Biochemist: The target is a bacterial HEAT repeat domain-containing protein, with this sequence: MATEKDRQIVQMLDALGAPNHSDPATRTESLLRTVGVWEVAHRLRPLLAERPAETTAFLEYLTEKHPAAADRIHILLTATKGEDKELLKREFGGD

The starting nanobody, numbered sequentially along its chain, is: EVQLVESGGGLVQAGGSLRLSCVASGITIRLHALAWYRQPPGNERDWVATIAPYRTVSADSVKGRFTVSRDNAKNTLYLQMNSLEPEDTATYYCWDFNKQIWGQGTLVTVSS

Structure prediction before any mutation:
Amino acid sequence: MATEKDRQIVQMLDALGAPNHSDPATRTESLLRTVGVWEVAHRLRPLLAERPAETTAFLEYLTEKHPAAADRIHILLTATKGEDKELLKREFGGD
Amino acid sequence: EVQLVESGGGLVQAGGSLRLSCVASGITIRLHALAWYRQPPGNERDWVATIAPYRTVSADSVKGRFTVSRDNAKNTLYLQMNSLEPEDTATYYCWDFNKQIWGQGTLVTVSS
């Protein structure tokens, strides 16, 4: 059974190119392992403005299920200028 | 209703200190990522510092001078600003990443 939040999480996993699996938790873990937190943050950046409800639901989901990755993704998303982005990529963009 | 309300701004001399507060209502911020941004007069809004549940980070321009923190019991985000310079003059905003909401802003003016 899908709630609105569950549907939004699946929509975000689709938009982020997460591998296809039967459950969202496996899809999410696979995405994080395959492309890493920097690439996930990079893919999320355009979605922050365009799909705010889905992005909010996904970030809340990450905070609950993958708190260490969520911390790094939130931090990577905060910079709006290139110098700050390079700093954050260097300090928080690896595994 | 979810709200973020900044306070603590004002006029301060160069070299001085100021502590900004951002009080959240309608949400509990303990597990959220929040940030401070500032908008100097006539300029774009710039990132200042971010706090996530387990980490903090500050922009290079304020590192060592500004410290972001939170008090979960008071549901409040803080920005401690030391060694203030005229270039720090701006309206300061807090932002909650999980809810994607801004506060109204608080003005900080640093005079020489």
């Amino acid at each position: 059974m899908a709630t609105e939040k569950d549907r939004q999480i699946v929509q975000m996993l689709d938009a982020l190119g997460a591998p296809n699996h039967s459950d969202p938790a496996t899809r999410t873990e696979s995405l994080l392992r395959t492309v890493g937190v920097w690439e996930v943050a990079h893919r999320l950046r355009p979605l922050l403005a365009e799909r705010p409800a889905e992005t909010t639901a996904f970030l809340e989901y990450l905070t609950e299920k993958h708190p260490a990755a969520a911390d790094r993704i939130h931090i990577l998303l905060t910079a709006t200028k290139g110098e700050d982005k390079e700093l954050l990529k260097r300090e928080f963009g690896g595994d | 209703e979810v709200q973020l309300v900044e306070s603590g701004g004002g006029l301060v001399q160069a070299g001085g200190s100021l502590r900004l507060s951002c009080v959240a209502s309608g949400i509990t911020i303990r597990l959220h990522a929040l940030a401070w941004y500032r908008q100097p007069p006539g300029n774009e809004r710039d990132w200042v510092a971010t706090i996530a549940p387990y980490r903090t980070v500050s922009a290079d321009s304020v590192k060592g001078r500004f410290t972001v923190s939170r008090d979960n019991a008071k549901n409040t985000l803080y920005l401690q600003m030391n060694s203030l310079e005229p270039e720090d003059t701006a309206t300061y905003y807090c932002w909650d990443f999980n809810k994607q909401i801004w506060g109204q802003g608080t003005l900080v003016t640093v005079s020489s």

Structural biologist: Every structure and outcome here comes from computational prediction rather than measurement.

Biochemist: The first trial is L31E/T50P/Y54V. What happens?

Structural biologist: Computed binding goes down, and no reliable pose emerges. In the template, our best design so far, CDR2 residue T50 lies against target I75 and T78 and hydrogen bonds to T78. Binder Y54 contacts target D71, while L31 in CDR1 only grazes target T63. Proline removes the T50 hydroxyl, but any of the three substitutions could be responsible.

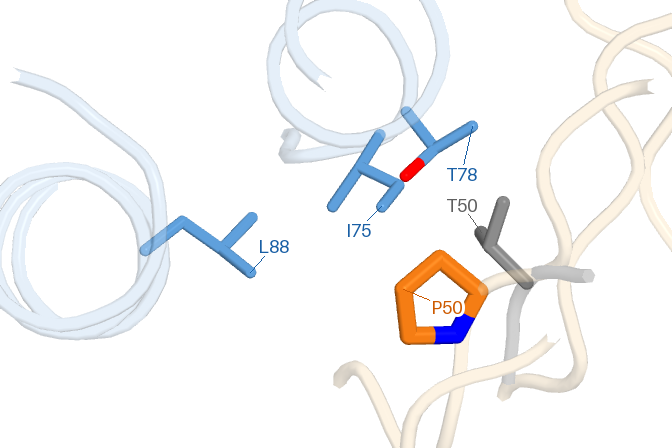
T50P beside target I75, T78 and L88, with the old side chain gray, the new one orange and target residues blue. In every panel, a dashed line is a polar contact in that particular model; the text goes by what most predictions agree on, which may be fewer bonds.

Biochemist: What about A52P/V57L/N98D?

Structural biologist: Computed binding drops, again without a dependable pose. In CDR2, A52 rests on target D71 and I75, and V57 on target I75, L88 and F92. N98 in CDR3 makes only glancing contacts. Proline restricts the backbone, leucine adds bulk and aspartate adds charge, and their effects can't be separated.

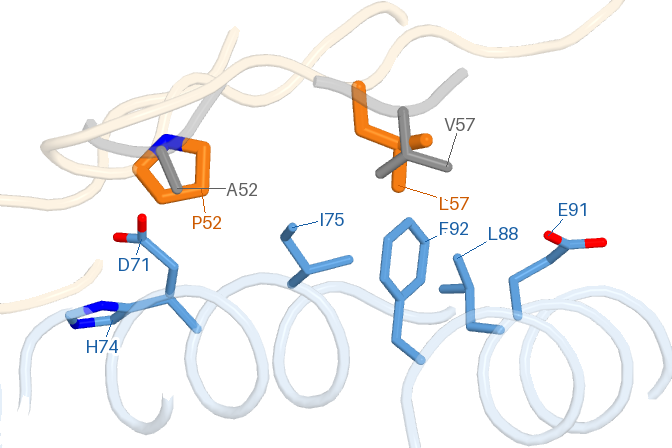
V57L and A52P with target D71, H74, I75, L88, E91 and F92.

Biochemist: And T50N alone?

Structural biologist: It lowers computed binding and leaves the pose uncertain. Asparagine can still hydrogen bond, so polarity alone seems insufficient. Threonine's short, branched shape may be what lets it both pack against and bond to target T78.

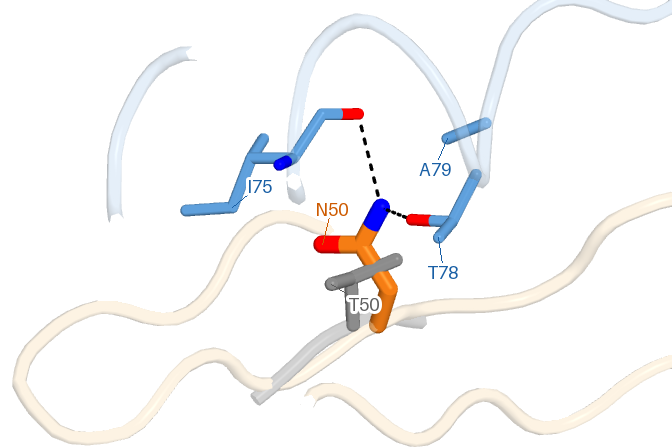
T50N near target I75, T78 and A79.

Biochemist: How does T50L do?

Structural biologist: Down goes computed binding, with no trustworthy pose. Leucine could suit target I75 chemically, but it is larger and has no hydroxyl for T78. Together with T50N, this suggests a site particular about both size and bonding geometry.

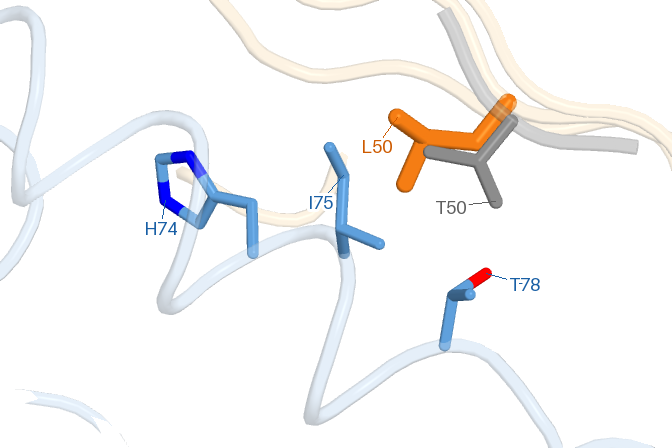
T50L near target H74, I75 and T78.

Biochemist: What does A59D/K99Y/Q100V do?

Structural biologist: Computed binding falls, and the nanobody can't be placed reliably. Binder A59 has no consistent contact, and in CDR3, K99 and Q100 only brush target E60 and L48, respectively. Such light contacts don't explain the loss.

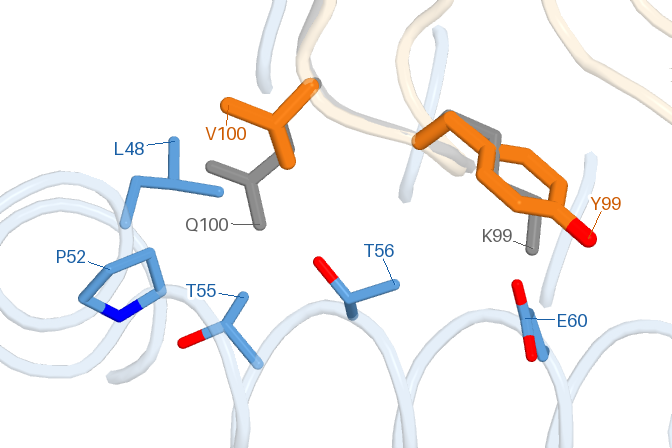
Q100V and K99Y, laid onto the earlier design's pose, with target L48, P52, T55, T56 and E60.

Biochemist: And A33Q, in CDR1?

Structural biologist: Computed binding goes down, with no convincing pose. Binder A33 sits against target H74. An alanine in direct contact implies limited room, which a long, polar glutamine may exceed.

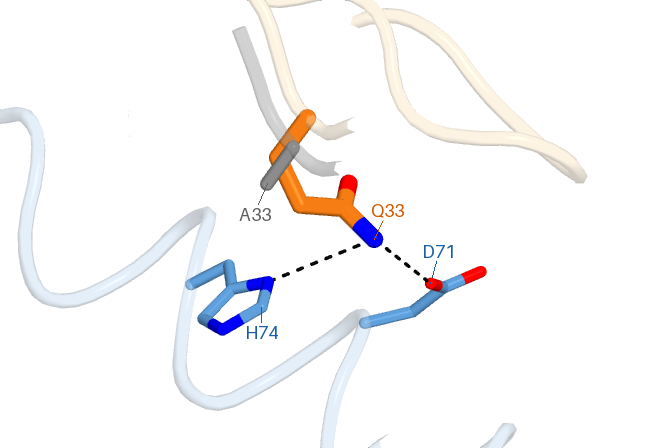
A33Q beside target D71 and H74.

Biochemist: What comes of A52K/A59V/N98D?

Structural biologist: Computed binding declines, and the pose is unresolved. Lysine might pair with target D71, but must fit where binder A52 meets I75. Binder position 59 has no steady partner, and D98 could put a negative charge near target E60. Crowding or repulsion is plausible, but neither is isolated.

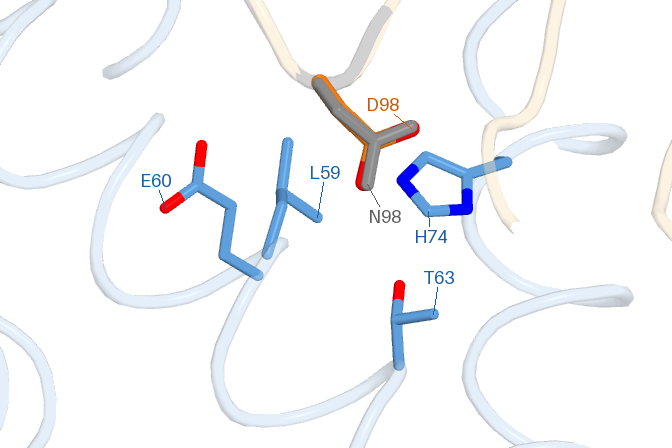
N98D, laid onto the earlier design's pose, with target L59, E60, T63 and H74.

Biochemist: How about Y54F?

Structural biologist: Computed binding holds about level, so the template stays. Binder F54 keeps the packing and backbone hydrogen bond with target D71 and also meets target P67. The tyrosine hydroxyl appears dispensable.

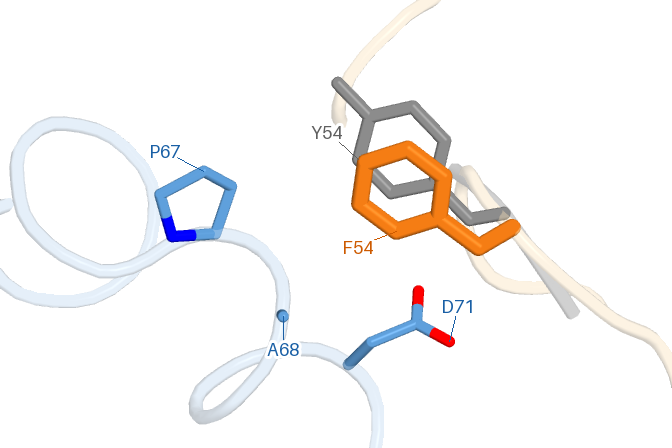
Y54F with target P67, A68 and D71.

Biochemist: And T50N/T56I/N98R?

Structural biologist: This brings computed binding down and yields no secure pose. Binder T56 only skims target F92, and N98 is loosely near target E60 and its neighbors. T50N is already unfavorable alone, so all we learn is that the other two don't rescue it.

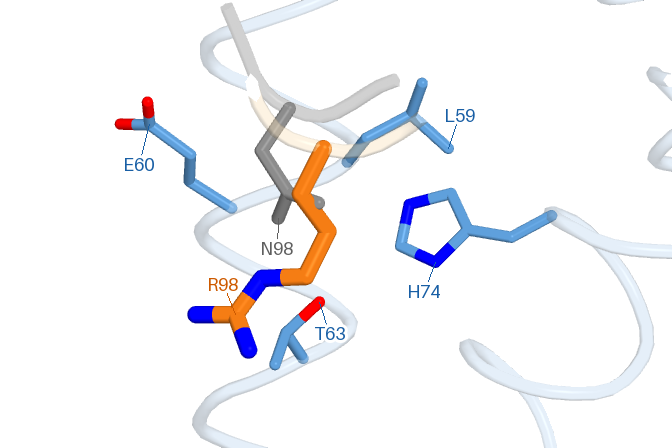
N98R near target L59, E60, T63 and H74.

Biochemist: What happens with A33R?

Structural biologist: Computed binding is lower, and the placement is unreliable. As with glutamine, a long, polar side chain replaces the methyl group against target H74. Any attraction to nearby target D71 apparently can't make up for the fit.

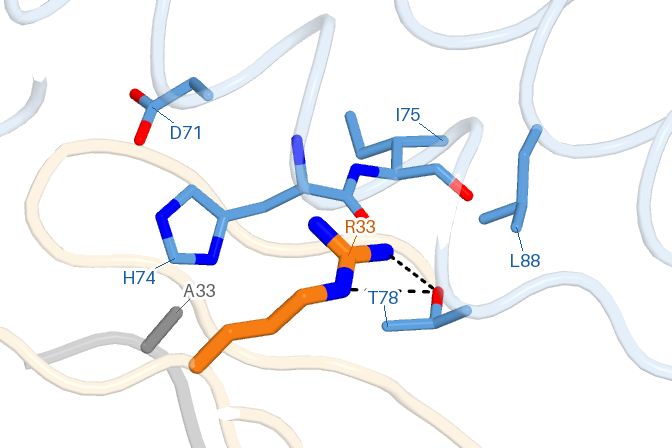
A33R among target D71, H74, I75, T78 and L88.

Biochemist: And P53R, in CDR2?

Structural biologist: Computed binding goes up sharply, and this becomes the template. Proline hardly reaches target D71, whereas binder R53 makes a backbone hydrogen bond to it and lies against target P67. Replacing proline frees a backbone NH and may let the loop settle differently. Binder R55 also gains a salt bridge with D71. The gain comes despite binder D60 approaching the like-charged target E83, and despite T50 and R55 losing their packing on target I75 and R72, respectively.

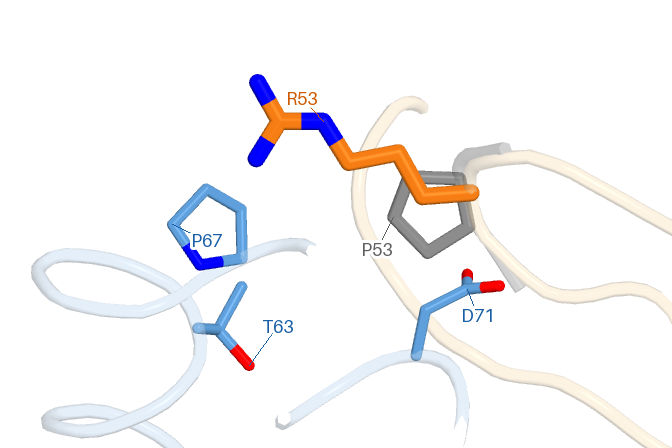
P53R with target T63, P67 and D71.

Biochemist: From there, what does L31W/T50P/V57A give?

Structural biologist: Computed binding goes down. Binder W31 finds no steady partner. P50 rests on target I75 and T78 but loses the hydrogen bond to T78, although binder W47 gains one. A57 keeps only target F92, giving up I75 and L88, and binder R53 and Y54 leave target P67. Thinner hydrophobic coverage may contribute.

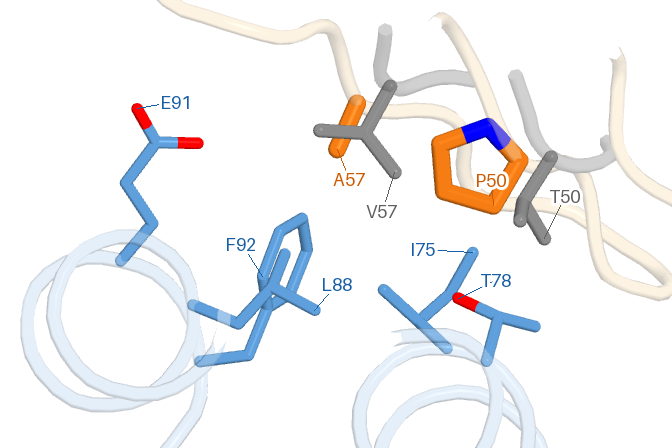
V57A and T50P with target I75, T78, L88, E91 and F92.

Biochemist: And Y54M/F97L/Q100M?

Structural biologist: Computed binding slips below the template's. Binder M54 retains target D71 but loses P67. In CDR3, F97 covers target H74, L77 and T78, while L97 trades T78 for L48. M100 also meets L48, but gives up glutamine's hydrogen bonds to target T56 and the backbone of target P52. The new packing may not repay the loss of two aromatic rings and those bonds.

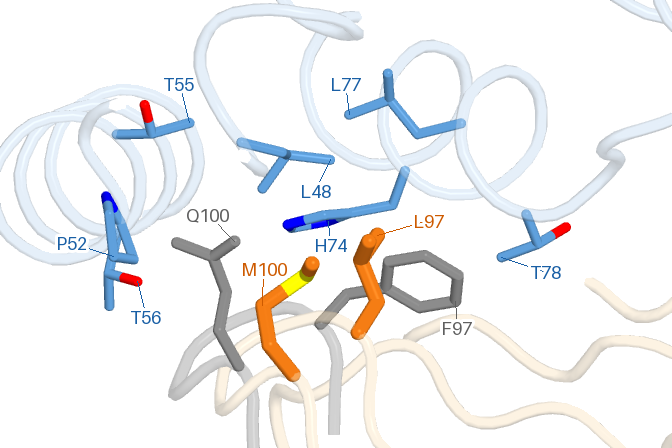
F97L and Q100M with target L48, P52, T55, T56, H74, L77 and T78.

Biochemist: What about T56S in the binder?

Structural biologist: Computed binding is essentially unchanged, and the template stays. Threonine has no stable contact here, and serine merely grazes target F92. Binder R53 loses target P67 and V57 loses target I75, so those contacts may be expendable.

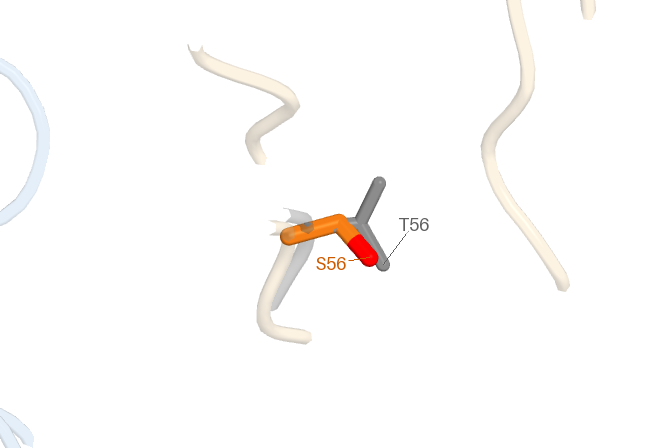
T56S in the binder, with no target residue close enough to be drawn.

Biochemist: How does L31A/R53K/N98Q fare?

Structural biologist: It takes computed binding down. Binder A31 loses leucine's faint touch on target T63. K53 preserves the backbone hydrogen bond to target D71 but leaves P67. Q98 only brushes target H74, forfeiting the hydrogen bond N98 makes to T63 in this template. That bond could matter, though the triple substitution can't establish it.

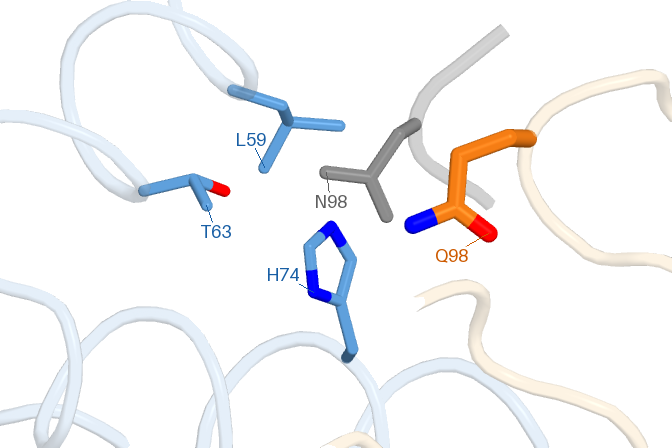
N98Q near target L59, T63 and H74.

Biochemist: And Y54N/F97M/K99Y?

Structural biologist: Computed binding decreases. Binder N54 gives up target P67 and the backbone hydrogen bond to D71, which it now scarcely touches. Y99 exchanges lysine's salt bridge with target E60 for a slight contact with target T56. M97 keeps phenylalanine's partners and adds target L48 and L59, so wider hydrophobic reach there doesn't guarantee an overall gain.

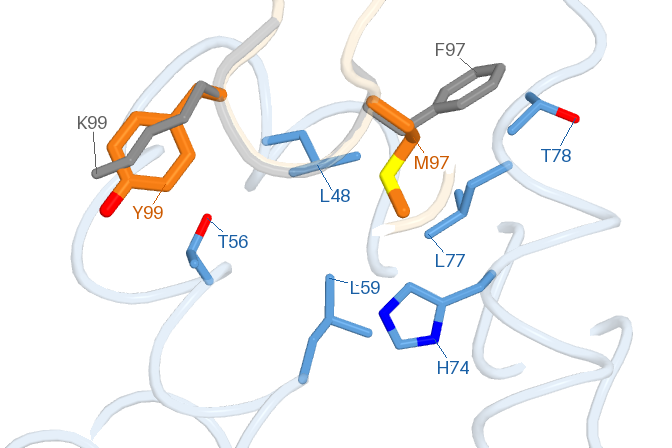
F97M and K99Y, with the old binder laid onto the new pose, beside target L48, T56, L59, H74, L77 and T78.

Biochemist: What does T28S/A33V/A52V do?

Structural biologist: Computed binding goes up, giving a new template. CDR1 position 28 has no steady contact before or after. Binder V33 still meets target H74, and V52 still meets target D71 and I75, so the valines may fill the same spaces more snugly. Binder R53 swaps its backbone hydrogen bond to D71 for a salt bridge, and both it and Y54 leave target P67. In the framework, D46 gains packing on target K81 and W47 a hydrogen bond to target T78. No single substitution can take the credit.

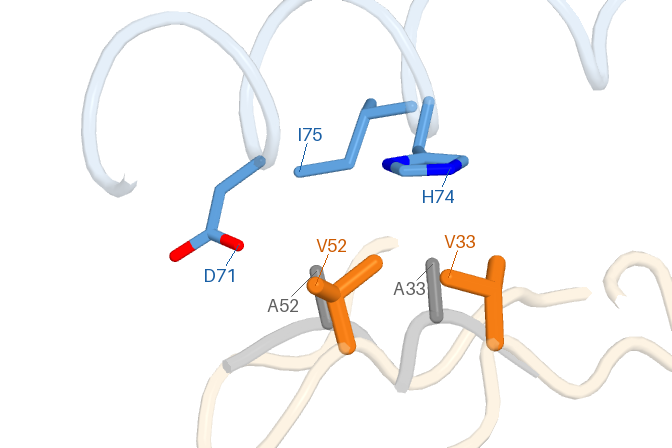
A52V and A33V against target D71, H74 and I75.

Biochemist: And R55I?

Structural biologist: Computed binding rises, and the substitution joins the template. By now binder R55 lies against target I75 and F92 without its earlier salt bridge. I55 packs against target D71 and F92. A compact hydrophobic side chain probably suits the aromatic F92 better than a flexible, charged one, especially with R53 already pairing with D71.

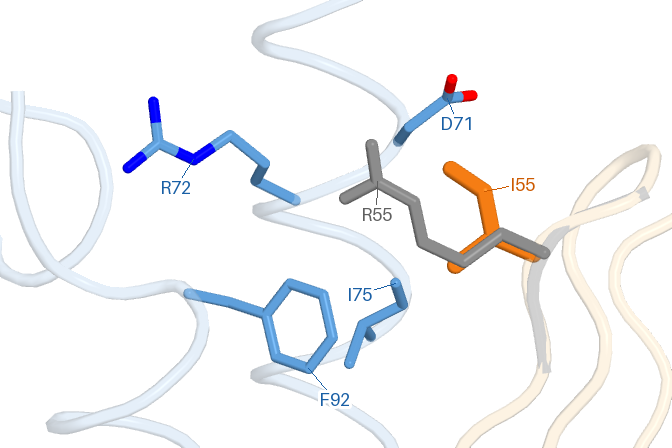
R55I with target D71, R72, I75 and F92.

Biochemist: What about Q100L?

Structural biologist: Computed binding stays much the same, so the template keeps glutamine. Binder Q100 now simply rests on target T56. Leucine adds target L48 and P52, but that extra packing brings no clear predicted benefit.

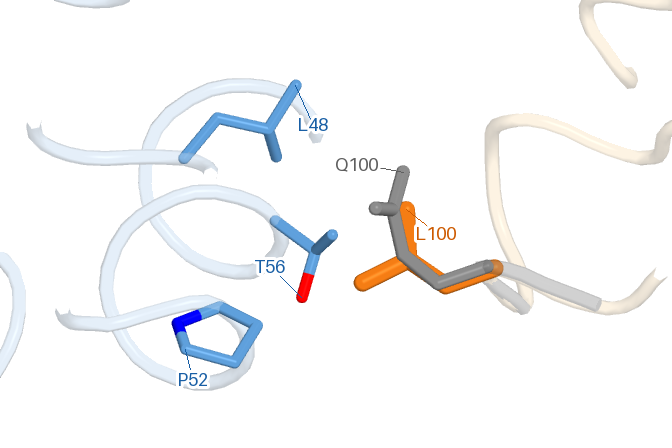
Q100L beside target L48, P52 and T56.

Biochemist: Which design comes out best overall?

Structural biologist: The one carrying T28S/A33V/A52V/P53R/R55I. Its computed binding is far above the starting design's, and its interface is predicted with confidence. Its sequence is: EVQLVESGGGLVQAGGSLRLSCVASGISIRLHVLAWYRQPPGNERDWVATIVRYITVSADSVKGRFTVSRDNAKNTLYLQMNSLEPEDTATYYCWDFNKQIWGQGTLVTVSS

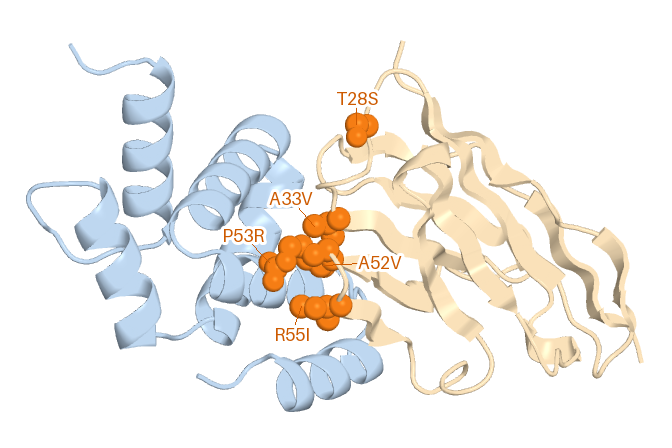
The whole final complex, with the target pale blue, the binder pale orange and side chains that differ from the start as orange spheres.

Biochemist: So what does this target want from a binder?

Structural biologist: The predictions favor compact side chains along the target helix bearing D71, H74, I75 and T78. That means threonine at binder position 50 to hydrogen bond with T78, and small hydrophobic residues at 33 and 52, where the best design has valines. Arginine at 53 gives the largest step and ends up paired with D71. Beside it, binder I55 and V57 cover target F92, with V57 also reaching L88. Position 54 accepts tyrosine or phenylalanine.

In CDR3, F97 spans target L48, L59, H74 and L77. The framework contributes too, though no trial varies these residues: Y37 hydrogen bonds to the backbone of target T78, D46 forms a salt bridge with target K81, W47 lies across target T78, D84 and L88, and D60 rests on target L87.

The predictions argue most directly against glutamine or arginine at binder position 33 and asparagine or leucine at 50. Shrinking V57 or removing the rings at 54 and 97 also looks unfavorable, though only combined substitutions test that. Serine at binder position 56 and leucine at 100 are tolerated, with little predicted gain.